Biochemist: The target is a Bifidobacterium EIIA 2 protein of the phosphoenolpyruvate-dependent sugar phosphotransferase system, possibly just one domain: MKRLMVWEPALAANDKHTLISSVAESLAQQGVVSFGEQDALVEALVAREDLGNTLIATNTAIPHATCPAVTEGAFVYVKLAEPLLDWSEGAAVDRFVFTVVPEQPSADDGEAVKRFFTSLADDAVLNVFSTGSQESVTQIFQ

The starting binder is a nanobody, numbered sequentially along its chain: QVQLVESGGGLVQPGRSLRLSCAASGYTISGEFMAWYRQAPGKQRELVASILTEDNIDYADSVKGRFTISRDNGKNTVYLQMNSLKPEDTAVYYCNVAGHIYWGQGTQVTVSS

How does it sit?

Structural biologist: Every structure, gain and loss here is a computational estimate, with nothing measured. In the binder's CDR1, Y27 and E32 engage target R48, T28 meets target L51, and F33 lies against helical target residues K114, F117 and T118. In CDR2, L52 touches target V113 and D58 forms a salt bridge with target K114. In CDR3, A98 meets target F117, while H100 and I101 follow the target loop around L55.

Biochemist: Is it correct to say that F33V/D58N outperforms the starting design?

Structural biologist: No, it is predicted to underperform. The mutations remove an aromatic ring from the target helix and the charge that paired with target K114. No reliable pose emerges, so the new contacts are unknown.

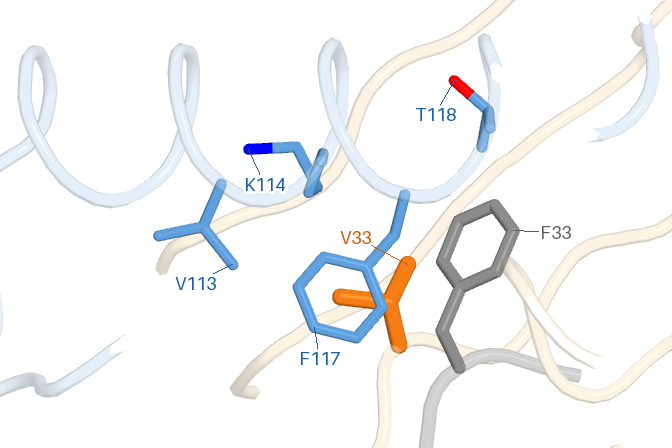
F33V near target K114, F117 and T118, with the old side chain gray, the new one orange and target residues blue. Each close-up shows one of several predicted models, with close polar atoms joined by dashes; the text follows the consensus of the predictions, so the two can differ.

Biochemist: Does F33L/Y102L make a better binder?

Structural biologist: No, a far worse one in the prediction. Binder Y102 only grazed target N53, whereas F33 leaned on the helix, so I suspect the loss of F33's ring. The placement is too uncertain to check that.

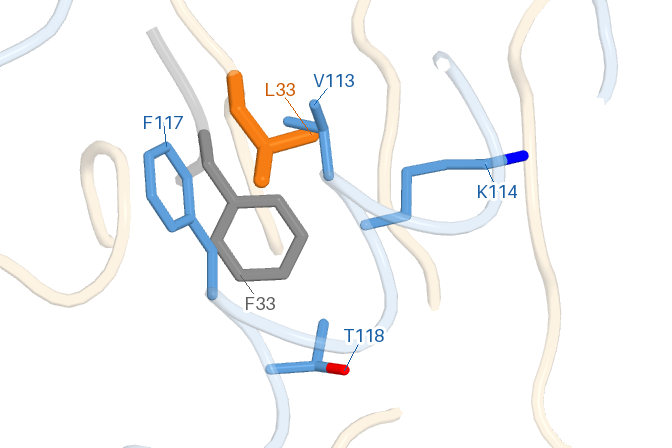
F33L beside target V113, K114, F117 and T118.

Biochemist: Imagine a version differing only by N56D/I101L. How would its affinity compare?

Structural biologist: Predicted affinity is higher, making this the running best. Binder N56 hardly reached target K114, but aspartate forms a salt bridge with it. In CDR3, leucine keeps the backbone hydrogen bond to target L55 and extends its contacts along target L55 to A57 to include T58. Either could help.

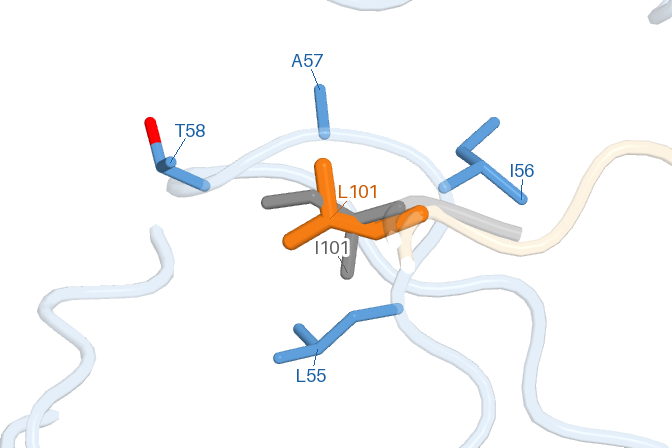
I101L along target L55, I56, A57 and T58.

Biochemist: After F33G/D56E, does it bind more or less avidly?

Structural biologist: Far less avidly, the prediction says. Glycine leaves no side chain to cover target F117 and T118, and glutamate lengthens the acid that paired with target K114. No trustworthy pose shows what either does.

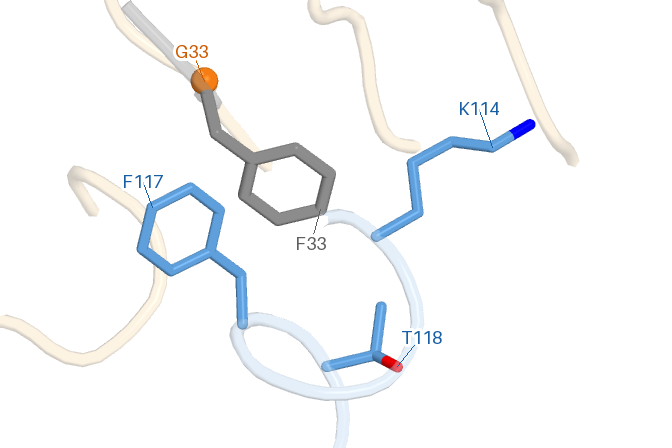
F33G near target K114, F117 and T118, with the variant laid onto the earlier pose.

Biochemist: Would Y27K/L101V outperform the running best?

Structural biologist: No, it is predicted to fall far short. Binder Y27 hydrogen-bonded to target R48, while lysine puts a positive charge beside that arginine, probably repelling it. The shorter valine keeps only target I56 and loses the backbone bond to L55.

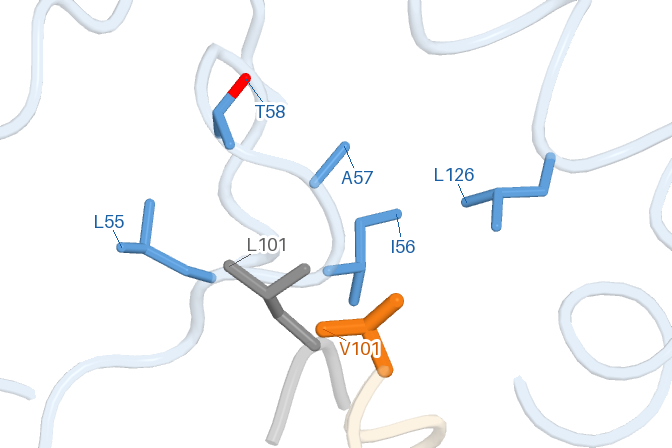
L101V near target L55 to T58 and L126.

Biochemist: Does L52Y/D55R improve the binder?

Structural biologist: Yes, it is predicted to, and both mutations carry forward. Binder L52 had no persistent contact in the running best, but tyrosine reaches target V113, K114 and F117. Its broad ring plausibly suits that helix face, although binder Y27 loses its hydrogen bond to target R48. Neither residue at binder position 55 makes steady contact, but an effect of the charge reversal remains possible.

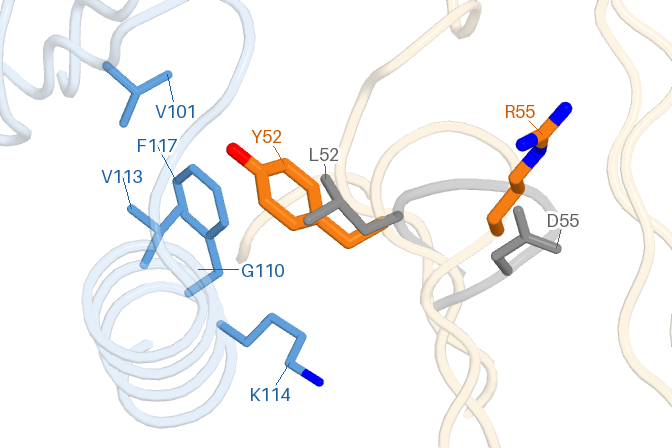
L52Y and D55R, with target G110, V113, K114 and F117.

Biochemist: Suppose the only difference is F33M/D58L. What happens to affinity?

Structural biologist: It is predicted to be far lower. Flexible methionine replaces the flat ring against target K114 and F117, and leucine cannot form a salt bridge with that lysine. The model finds no dependable pose.

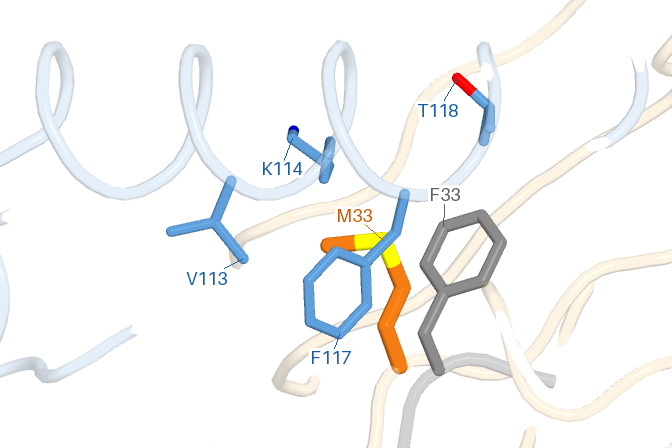
F33M beside target V113, K114, F117 and T118.

Biochemist: With Y27P/F33S, is binding more or less avid?

Structural biologist: Much less avid, as modelled, and the binder moves. Proline touches target L51 where tyrosine touched G52, and the small serine retains target F117 but not K114. Binder D56 also loses its salt bridge to that lysine.

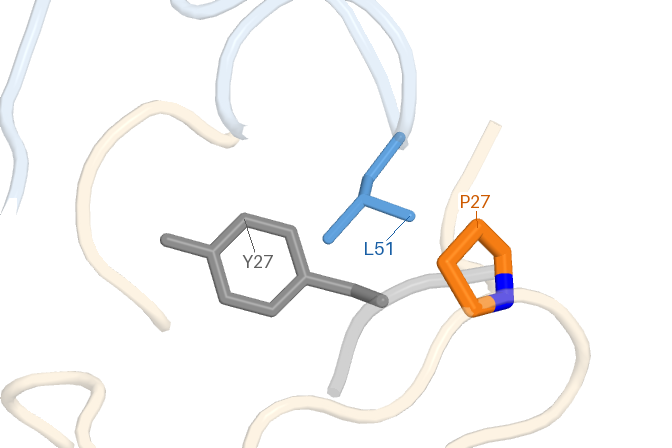
Y27P beside target L51, with the old binder laid onto the new pose.

Biochemist: Is it fair to say E32D/L101I beats the running best?

Structural biologist: No, it is predicted to bind less well. The shorter acid keeps the salt bridge to target R48 and the hydrogen bond to H64, but no longer nestles against R48. Isoleucine loses the backbone bond to target L55 and contact with A57 and T58. It made that bond in the starting design, so its fit seems to depend on context.

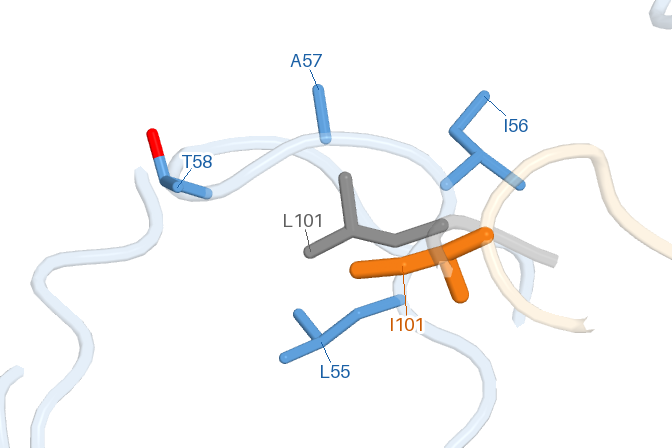
L101I along target L55, I56, A57 and T58.

Biochemist: Does F33L/L101I make it a better binder?

Structural biologist: No, the prediction is far worse. Leucine still reaches target K114 and F117, while isoleucine gives up target L55 and T58, and binder H100 loses a hydrogen bond to target N53. The drop exceeds that of the previous design, which shares L101I, suggesting that leucine replaces F33 poorly even when it touches the same residues.

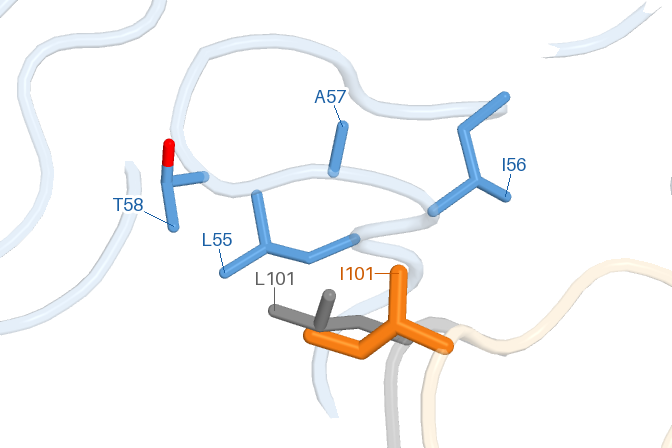
L101I with target L55 through T58.

Biochemist: Picture the running best with Y27R/L101Y. How does affinity compare?

Structural biologist: It is expected to be far lower. Arginine keeps contact with target G52 but, like lysine earlier, brings positive charge near target R48. Tyrosine touches target I56 and A57 without the backbone bond to L55, and binder H100 lets go of target N53. The ring may be too bulky for this loop.

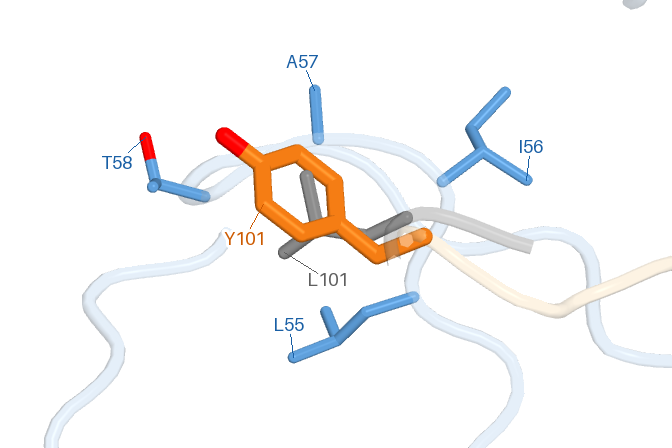
L101Y beside target L55, I56, A57 and T58.

Biochemist: After T28S/Y52Q, does it hold on more or less avidly?

Structural biologist: Far less, by the prediction. Serine loses threonine's contact and backbone hydrogen bond with target L51. Glutamine loses tyrosine's hold on target V113, K114 and F117. Both substitutions remove nonpolar surface, which may explain why neither stays engaged.

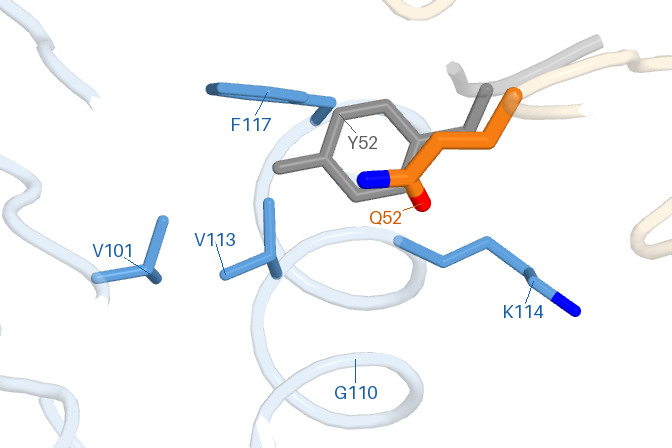
Y52Q near target G110, V113, K114 and F117.

Biochemist: Is it correct that M34V/H100R outperforms the running best?

Structural biologist: Yes, it is predicted to, and it becomes the running best. Histidine engaged target N53 and T54. The longer arginine instead lies against target I56 and L126, hydrogen-bonds to the backbone of L120 and A121, and forms a salt bridge with D123. The binder shifts, losing the bridge from its D56 to target K114. Binder position 34 makes no lasting contact either way, so arginine is the likelier cause, though the mutations came together.

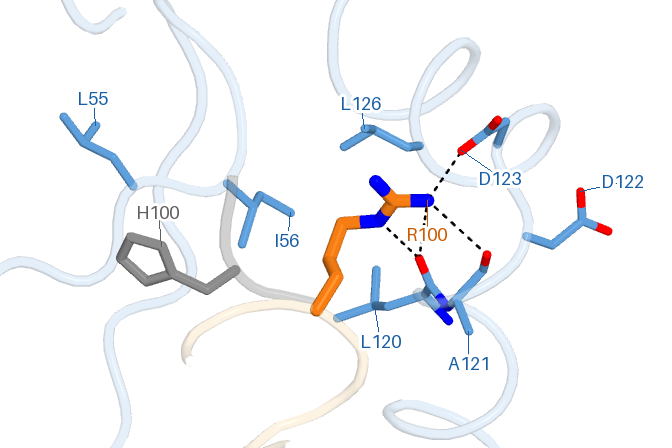
H100R with target I56, L120, A121, D123 and L126.

Biochemist: Does A98I/R100Y give a better binder?

Structural biologist: No, a far worse one is predicted, with no credible pose. Isoleucine may crowd target F117, which the small alanine touched, and tyrosine lacks the charge to pair with target D123.

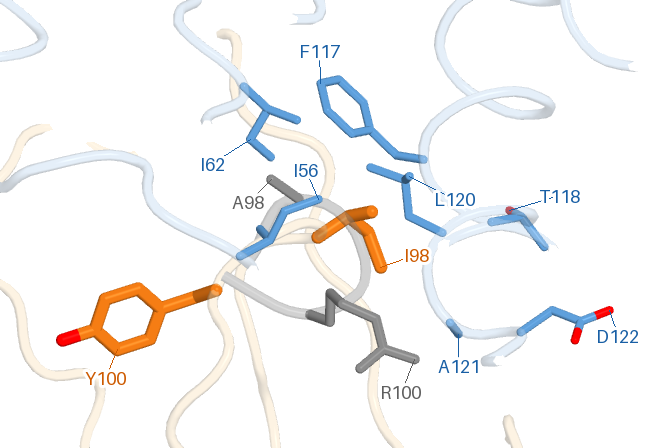
R100Y and A98I near target I56, F117, L120 and A121, with the variant laid onto the earlier pose.

Biochemist: Imagine changing only G99R/L101Y. Where does affinity land?

Structural biologist: Far lower, as computed. Glycine sat lightly near target F117, L120 and A121, and leucine now rested on target T54, I56 and I62. Both replacements merely brush target L55 and I56, and binder R100 loses its bonds to the target backbone. The added bulk probably displaces CDR3.

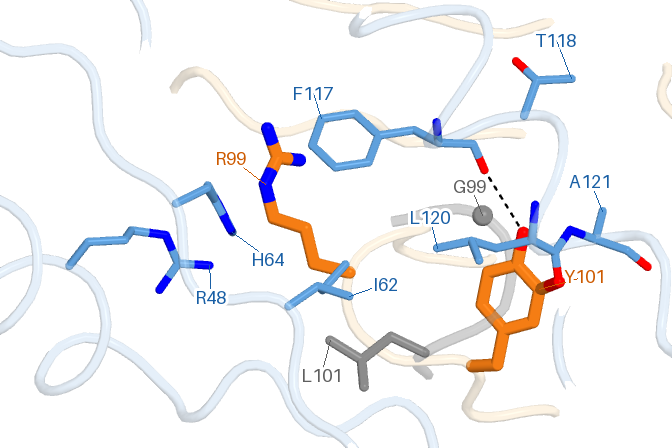
L101Y and G99R near target I62, F117, L120 and A121, with the old binder laid onto the new pose.

Biochemist: After Y52L/Y102W, is binding more or less avid?

Structural biologist: Far less avid, in the prediction. Leucine keeps target G110 and V113 and gains K114, but loses P105. In the running best, binder Y102 hydrogen-bonds to target R48 and the backbone of G52 and N53. Tryptophan only skims them, perhaps because it is larger and lacks the hydroxyl.

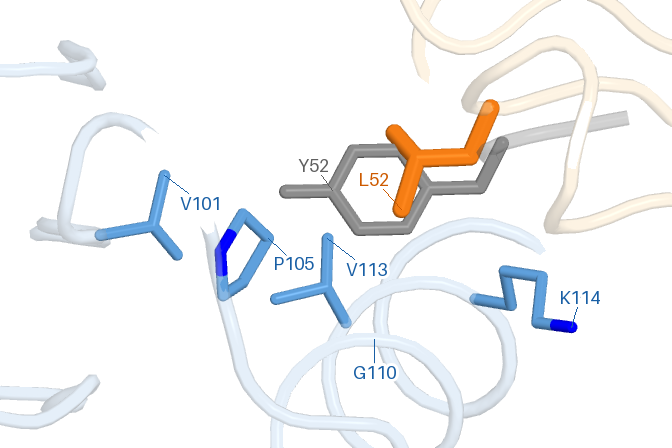
Y52L beside target P105, G110, V113 and K114.

Biochemist: Does Y52V/R100K outperform the running best?

Structural biologist: No, it is predicted to do far worse, and its placement is unresolved. Valine may be too short to span target P105, G110 and V113. Lysine keeps the positive charge but lacks arginine's branched hydrogen-bonding group, which plausibly matters near target L120, A121 and D123.

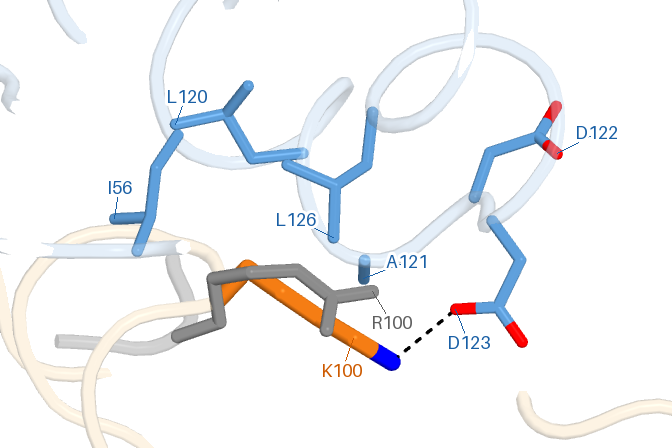
R100K near target I56, L120, A121, D123 and L126.

Biochemist: Which design is best overall?

Structural biologist: The one carrying M34V/L52Y/D55R/N56D/H100R/I101L, which has a confidently modelled interface and is predicted to bind far better than the start: QVQLVESGGGLVQPGRSLRLSCAASGYTISGEFVAWYRQAPGKQRELVASIYTERDIDYADSVKGRFTISRDNGKNTVYLQMNSLKPEDTAVYYCNVAGRLYWGQGTQVTVSS

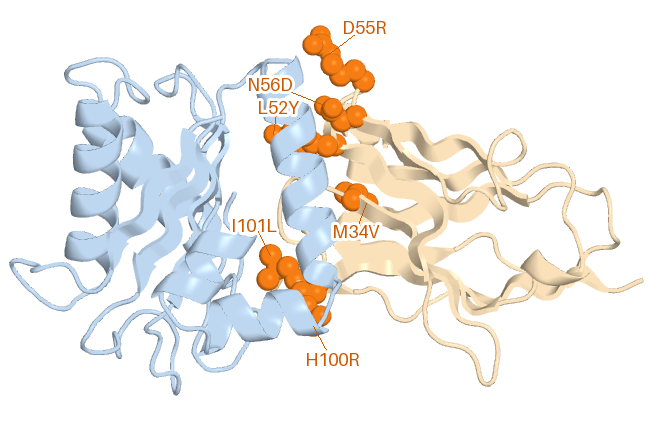
The final complex, with the target pale blue, the binder pale orange and the mutated side chains as orange spheres.

Biochemist: So what does this target want from a binder?

Structural biologist: The predictions favor aromatic rings along the target helix: binder F33 against K114, F117 and T118, and binder Y52 against P105, G110 and V113. They favor acids at binder 32, for target R48 and H64, and at 58, for target K114. Binder D56 is less certain, since it ends up bonded to the backbone of target E111 but near its negative charge.

In CDR3, they favor small residues at 98 and 99, then arginine at 100 reaching target D123 and the nearby backbone. Leucine at 101 suits the surface around target I56, and tyrosine at 102 supplies hydrogen bonds to target R48 and the adjacent loop.

They argue against replacing the rings at binder 33 and 52, putting positive charge at 27 near target R48, or adding bulk at 98, 99 and 101. Because the mutations came in pairs, each single-position preference remains an inference.